# Shaping an antibody interface against a DUF2285 protein

The target is a DUF2285 domain-containing protein from Sphingomonadales: MIAVERRAPEGDVVVDYDRRHLTLYAALLAAADAGRAWQDAATSLMRLDVTERDAEACWRSHLERARWIVGDGLGIAIDAFNARRPEIKVE

The starting binder is an antibody Fv: VH: EVQLVQSGAEVKKPGESLKISCKGSGYTFTDSGIGWVRQMPGKGLEWMGDIYPDDSDTYYSEKFKVQVTISADKSISTAYLQWSSLKASDTAMYYCARVDEESANSLDYWGQGTLVTVSS VL: DIVMTQTPLSLSVTPGQPASISCRSSQSFSHLIFSRLLHWYLQKPGQSPQLLIYELSKRFEGVPDRFSGSGSGTDFTLKISRVEAEDVGVYYCMQVLEFPYTFGQGTKVEIK

Co-folded model of the target and the binder:
Amino acid sequence: MIAVERRAPEGDVVVDYDRRHLTLYAALLAAADAGRAWQDAATSLMRLDVTERDAEACWRSHLERARWIVGDGLGIAIDAFNARRPEIKVE
Amino acid sequence: EVQLVQSGAEVKKPGESLKISCKGSGYTFTDSGIGWVRQMPGKGLEWMGDIYPDDSDTYYSEKFKVQVTISADKSISTAYLQWSSLKASDTAMYYCARVDEESANSLDYWGQGTLVTVSS
Amino acid sequence: DIVMTQTPLSLSVTPGQPASISCRSSQSFSHLIFSRLLHWYLQKPGQSPQLLIYELSKRFEGVPDRFSGSGSGTDFTLKISRVEAEDVGVYYCMQVLEFPYTFGQGTKVEIK
């Protein structure tokens, strides 16, 4: 899995980070729905050191991003993931 | 263009060690992962694990975690799959494939495969 | 582990006729967007697997438009609108919803 940033993206635009972490978002939502402790999810799914002060905020921001993608942001996410990524062409 | 070229077929005896290679070209090697897939004779495909060569972050199927080691040397754009002690049950075709995170971790380009035969 | 069950395991098709391959997961892809965590591969005889359909329904480069993918929840389908001789091989679905990633057992497509 590509490296996890300290905070997930914010706002109402799906960005490349979201594309690269779609599998993480699915895993975080599944863990939350199963009632797993944030420390377990952060350690096993994100490889965070939960004793560091920033770890809970990092986990929470990614879980909230995942919730936005499946909820209020779903229409935006569907459009973004259906669109082919532009490529730089050399003519 | 994008190519993954694997090392040649191997014939080994039980208990021997082995390290097979997968060299990537035609793309920036550290921008993608490399996955390993096993295909036993006459059987289907099995995901073994993958590595992200930029930071050597490695993921294993639990089935294979103690059986093999996945590694990479990004300075020569090469990933490796290795056994410390082969068993007859390791006889299989082994494929490497590029993991494309932007297409939801699809395996978009595959090596030609390395046939490993382990027999007494 | 998520088990991906393909039906049929073998399919013999007259050229020009449609074919449909089912892939069913043991665990729901609960949210619509996560149905994209399903890919299809084709292994032609004597060849390495090749990516066919990614993110549920997107055709990889060079894949003809007679191939289409769809599905949600636990049920996913690959359709070939008109089977051609070059379509012979074994088709695999693959889930990347959770570790370990798993393939279906494969569907062998042959020409009648």

The site is mostly helical. It includes a hydrophobic surface around L22, A26, V70, I78 and F81, the charged residues D16, R19 and R20, and the loop residues M1, I2 and R47.

Binder residues carry H: for the heavy chain or L: for the light chain, and target residues have no prefix. Numbering is sequential along each chain rather than following an antibody scheme. Each design is made from the running best, which at first is the starting binder. All structures and binding effects are computed, not measured, and may be mistaken.

## 1. H:Y52F + L:L37M

Our model estimates that H:Y52F + L:L37M greatly diminishes binding. In the starting binder, H:Y52 of CDR-H2 rests against M1, and L:L37 of CDR-L1 against L22 and T23. The edits remove a hydroxyl and swap a branched side chain for a more flexible one. The variant cannot be placed reliably on the target, so neither edit can be singled out. Both are dropped.

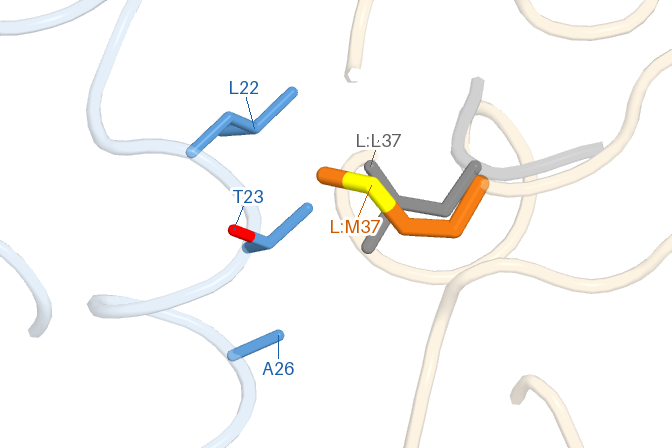
L:L37M near L22, T23 and A26, overlaid on the earlier pose, with the old side chain gray, the new one orange and target residues blue. These views use one predicted model apiece and draw its polar contacts as dashes; the description keeps to bonds found in a majority of the models.

## 2. H:E101F + H:E102Y

In predicted binding, H:E101F + H:E102Y leaves the binder on par with the running best. Both CDR-H3 glutamates lie against R20, with H:E101 also touching I2 and H:E102 close to the similarly charged D16. H:F101 keeps only R20, while H:Y102 hydrogen-bonds to D16 and contacts R19 and R85. Relief of charge repulsion may be offset by losses, including the bond from L:R36 to the F81 backbone. The glutamates stay.

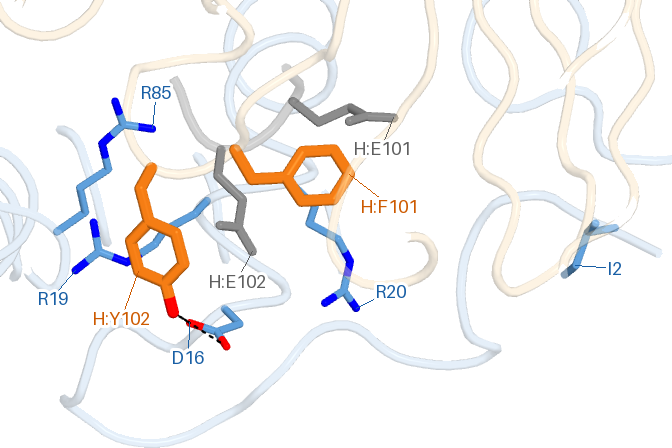
H:E101F + H:E102Y with I2, D16, R19, R20 and R85.

## 3. L:I33T

Judged against the running best, L:I33T confers much weaker predicted binding. L:I33 in CDR-L1 nestles among I69, A77, I78 and F81. Threonine is also branched, but it is smaller and polar, probably a poor match for these oily neighbors. No dependable pose emerges, and isoleucine stays.

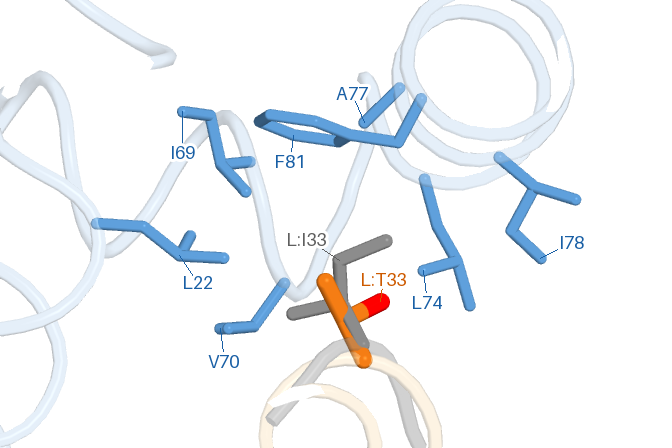
L:I33T overlaid on the earlier pose, with target residues including I69, A77, I78 and F81.

## 4. H:A104L

For the H:A104L variant, the computed strength of binding grows. Alanine at this CDR-H3 position makes no lasting contact, whereas leucine reaches R19, L22 and F81. The longer side chain plausibly buries nonpolar surface that a methyl group cannot cover, outweighing the lost contact between L:I33 and I69. This design becomes the running best.

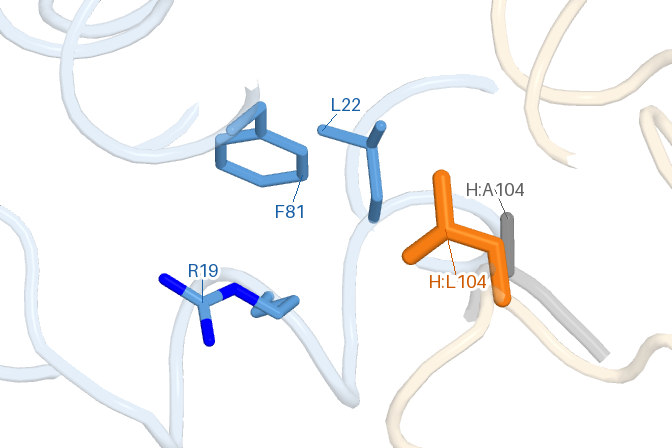
H:A104L with R19, L22 and F81.

## 5. L:L32Y

If L:L32Y is applied, binding is expected to stay about flat. Leucine at this CDR-L1 position only grazes I78, and tyrosine does the same, so the added bulk seems to find little to grip. A salt bridge appears between H:E101 and R20 without a clear benefit. The edit is not kept.

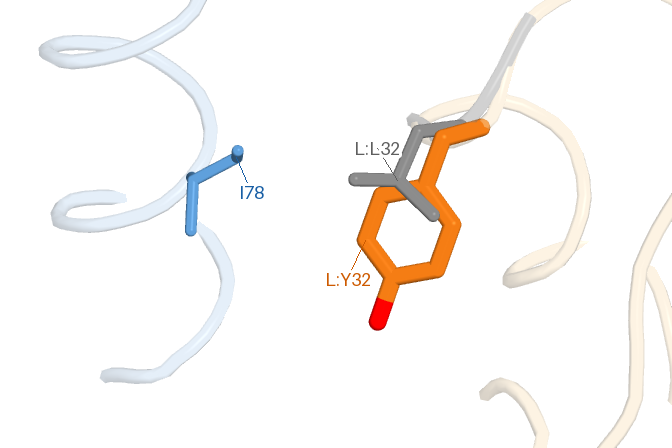
L:L32Y beside I78.

## 6. L:K58R

Our model estimates that L:K58R boosts binding. The CDR-L2 lysine hydrogen-bonds to the backbone of F81 and A83 and leans on N82. Arginine bonds to the backbone of F81 and N82, and its flat, multi-donor guanidinium group may suit those carbonyls better. H:E101 also gains a salt bridge with R20.

The gain comes even though L:R58 sits near the positive R19 and H:L104 loses touch with L22. The running best now carries H:A104L + L:K58R.

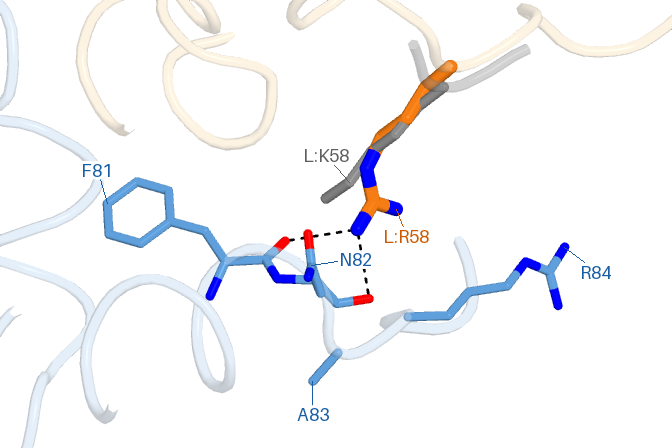
L:K58R with F81, N82, A83 and R84.

## 7. L:H31M + L:E61Y

In modelled binding, L:H31M + L:E61Y makes the binder far inferior to the running best. In CDR-L1, methionine touches V70 just as histidine does. In CDR-L2, tyrosine lies against K89, replacing a glutamate near the negative E87. Elsewhere, H:Y52 gains I2 and L:I33 gains L74, but H:E101 loses its bond to the I2 backbone and its R20 salt bridge. These mixed changes do not readily explain so large a drop. Neither edit is kept.

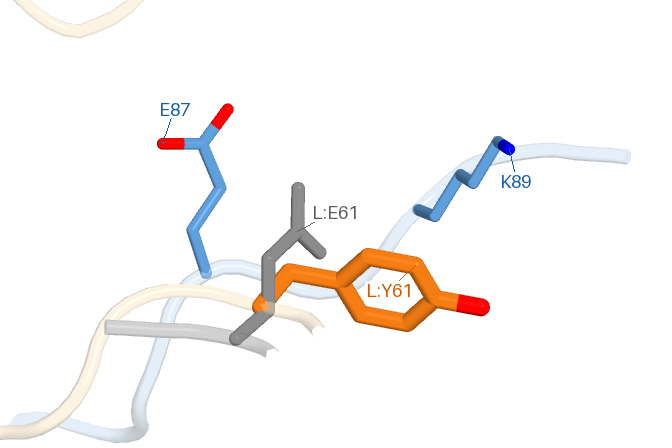
L:E61Y with E87 and K89.

## 8. H:Y52F

Judged against the running best, H:Y52F alone confers diminished predicted binding. Here the tyrosine both rests on M1 and hydrogen-bonds to its backbone. Phenylalanine preserves the ring contact but has no hydroxyl for the bond, which suggests that a polar link to the target's N-terminus matters. Tyrosine stays.

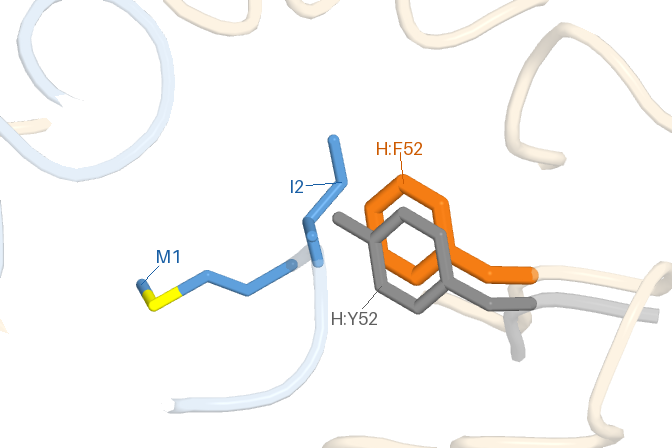
H:Y52F with M1 and I2.

## 9. L:R36S

For the L:R36S variant, the predicted strength of binding shrinks sharply. The CDR-L1 arginine lies against F81 and hydrogen-bonds to N82, while the much shorter serine merely brushes I88. The binder shifts: H:L104 trades F81 for L22, L:L37 trades L22 for T23, and H:E101 loses its bridge to R20. Arginine's reach appears to help hold the binder in place, and it is retained.

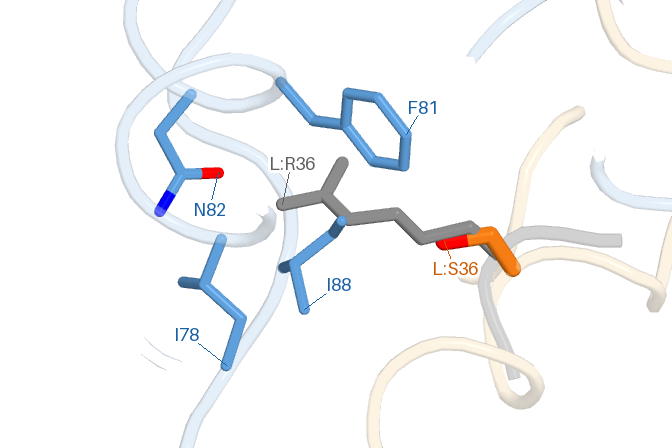
L:R36S with I78, F81, N82 and I88.

## 10. H:E102D + L:H31E

If H:E102D + L:H31E is applied, binding is expected to go down. The shorter aspartate keeps the R20 salt bridge and the backbone hydrogen bond with R19, adds one with R84, and no longer crowds D16. However, H:E101 loses its own bridge to R20. L:E31 still touches V70, but puts a charge against a nonpolar side chain. Either edit could be responsible, and both are dropped.

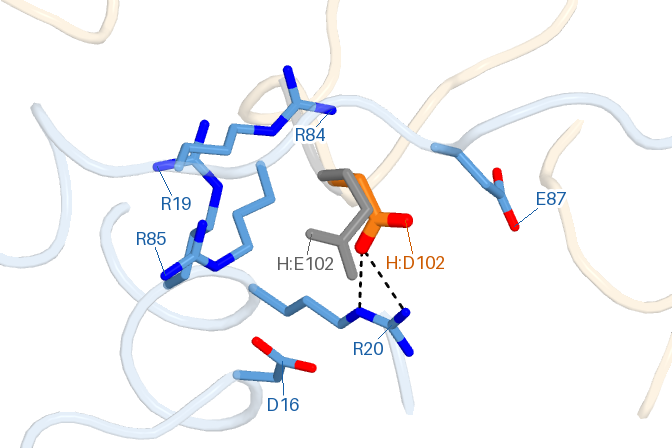
H:E102D with target residues including D16, R19, R20 and R84.

## 11. L:F34I

Our model estimates that L:F34I diminishes binding. The CDR-L1 phenylalanine spans L22, A26, L29 and V70. Isoleucine is hydrophobic too, but falls short of L29 and probably fills this hollow less completely. The bridge from H:E101 to R20 and the bond from L:R58 to the N82 backbone also disappear. Phenylalanine stays.

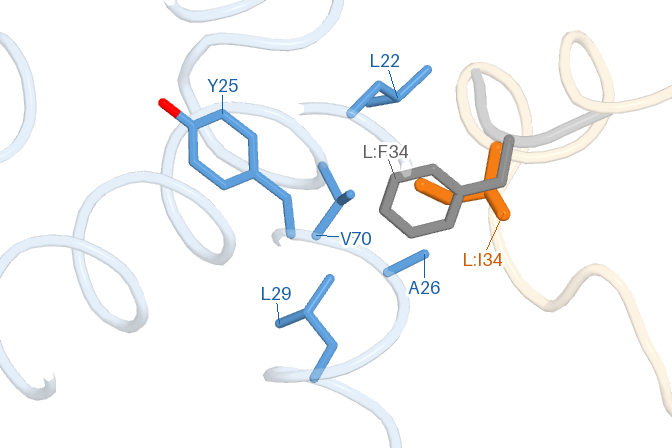
L:F34I with L22, Y25, A26, L29 and V70.

## 12. H:Y52N + H:L104F

In computed binding, H:Y52N + H:L104F makes the binder inferior to the running best. Asparagine gives up both of tyrosine's interactions with M1. H:F104 keeps leucine's contacts with R19 and F81 and adds L22, although L:I33 loses L22 and the CDR-H3 glutamates lose polar links to I2 and R20. Design 8 makes H:Y52N a plausible cause, but the effect of H:L104F alone is unknown. Neither is carried forward.

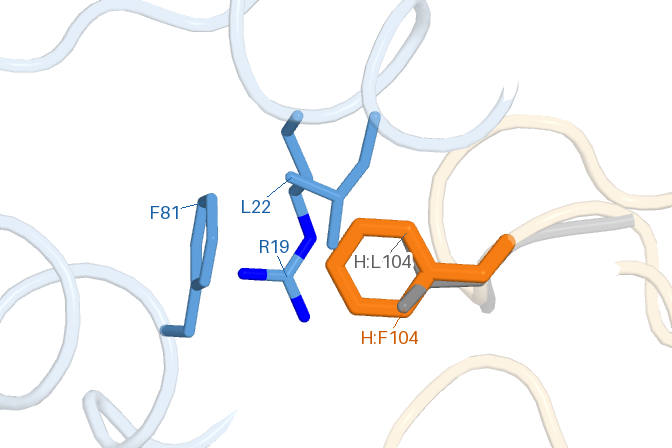
H:L104F with R19, L22 and F81.

## 13. L:I33T

Judged against the current running best, L:I33T again confers far weaker predicted binding. Isoleucine now contacts L22, A77, I78 and F81, and the threonine variant once more has no trustworthy pose. The two edits adopted since design 3 apparently cannot make up for the loss of this hydrophobic anchor. The running best is unchanged.

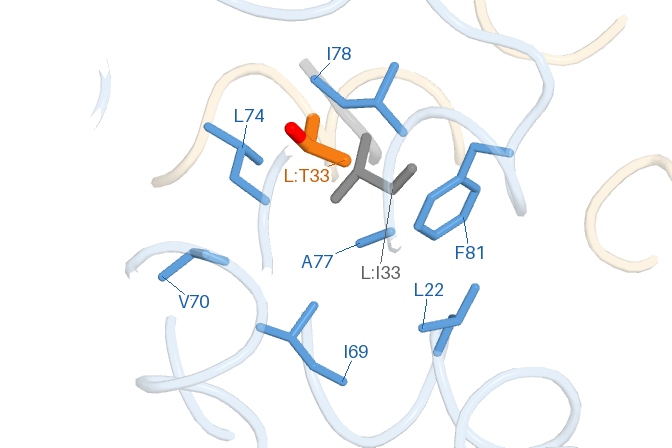
L:I33T with target residues including L22, A77, I78 and F81.

## 14. L:E55Q

For the L:E55Q variant, the modelled strength of binding falls steeply. L:E55 in CDR-L2 forms a salt bridge with R19. Glutamine, nearly the same shape but neutral, holds no stable contact. The binder moves, and the CDR-H3 glutamates lose contacts with I2, R19 and R20. Because size hardly changes, the negative charge is probably what counts. Glutamate stays.

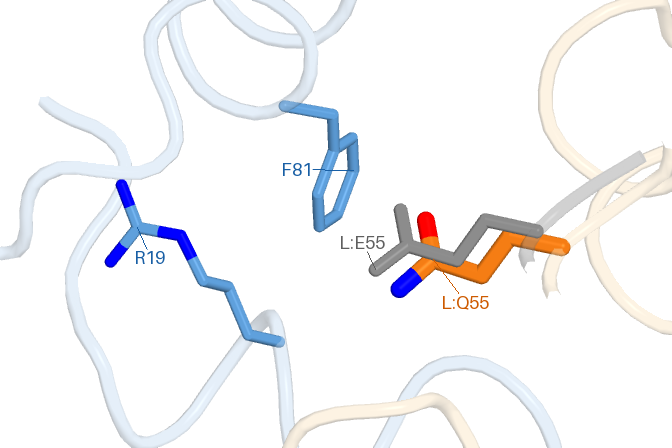
L:E55Q with R19 and F81.

## 15. L:I33M + L:E55N

If L:I33M + L:E55N is applied, binding is expected to drop a long way. The edits replace the branched side chain among L22, A77, I78 and F81 and remove the acid paired with R19. The new contacts are unknown because the pose is too uncertain. Given design 14, the lost charge could suffice, so methionine cannot be judged separately. Both edits are discarded.

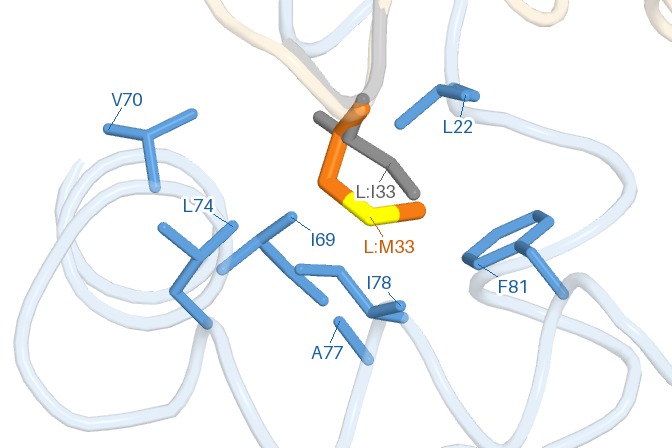
L:I33M with target residues including L22, L74, A77, I78 and F81.

## 16. L:F34Y

Our model estimates that L:F34Y severely diminishes binding. The edit adds only a hydroxyl to the ring surrounded by L22, A26, L29 and V70, yet no convincing pose results. The hollow may lack room for that group or a hydrogen-bond partner for it. Together with design 11, this suggests a close, nonpolar fit around phenylalanine, which is retained.

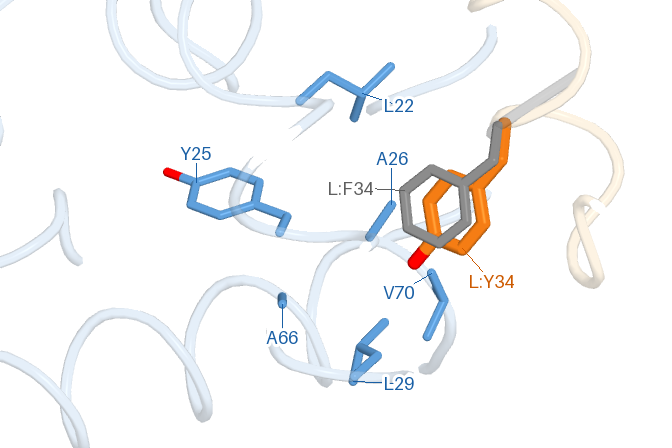
L:F34Y overlaid on the earlier pose, with L22, Y25, A26, L29, A66 and V70.

## 17. H:D55N + L:P100K

In predicted binding, H:D55N + L:P100K makes the binder superior to the running best. The CDR-H2 aspartate has no persistent contact, whereas asparagine, whose amide can donate a hydrogen bond, bonds to the M1 backbone. H:Y52 gives up its own bond there, so the link changes hands.

In CDR-L3, neither L:P100 nor L:K100 steadily touches the target, though replacing proline could let the loop settle differently. Elsewhere, H:L104 gains L22, L:L32 gains I78 and L:L37 gains T23. The credit cannot be divided, and both edits are carried forward.

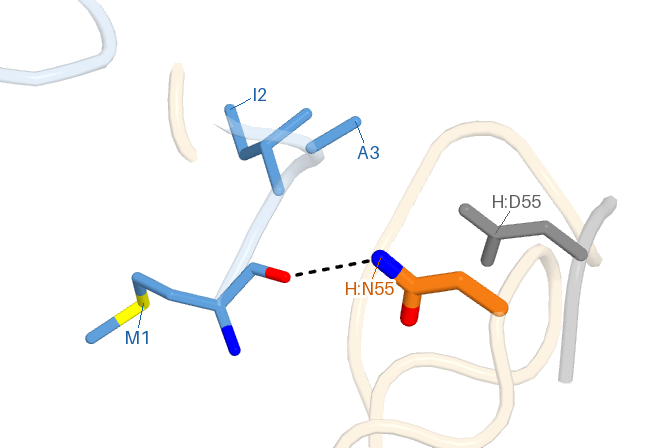
H:D55N with M1, I2 and A3.

## The overall best design

Design 17 is the overall best, carrying H:D55N + H:A104L + L:K58R + L:P100K. It is predicted to bind far better than the start, and its interface is modelled with confidence.

Its sequence is: VH: EVQLVQSGAEVKKPGESLKISCKGSGYTFTDSGIGWVRQMPGKGLEWMGDIYPDNSDTYYSEKFKVQVTISADKSISTAYLQWSSLKASDTAMYYCARVDEESLNSLDYWGQGTLVTVSS VL: DIVMTQTPLSLSVTPGQPASISCRSSQSFSHLIFSRLLHWYLQKPGQSPQLLIYELSRRFEGVPDRFSGSGSGTDFTLKISRVEAEDVGVYYCMQVLEFKYTFGQGTKVEIK

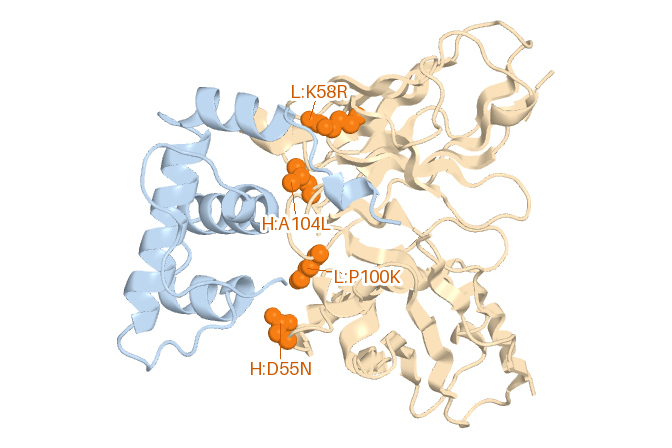
The whole final complex, with the target pale blue, the binder pale orange and the side chains that differ from the start as orange spheres.

## What this target wants from a binder

On the hydrophobic helical surface, the predictions favor closely fitting nonpolar side chains: isoleucine at L:33 against A77, I78 and F81, and phenylalanine at L:34 against L22, A26, L29 and V70. At H:104 they prefer leucine, which reaches R19, L22 and F81, to alanine.

Around that core, they favor specific polar partners. L:E55 supplies a negative charge for R19, and the long arginines L:R36 and L:R58 engage F81 and N82. At M1, the preferred arrangement combines the ring of H:Y52 with hydrogen bonding to the target's backbone. H:N55 provides such a bond in the best design, though it is assessed only alongside L:K100. There is more latitude at L:32, which accepts tyrosine, and at H:101 and H:102, where an aromatic pair fares about as well as the glutamates.

The predictions argue against adding a hydroxyl group at L:33 or L:34, shrinking L:F34 or L:R36, neutralizing L:E55, or removing the H:Y52 hydroxyl with nothing to replace its bond. Edits at L:31, L:37 and L:61 call for milder caution, since they lose only in combination with other changes.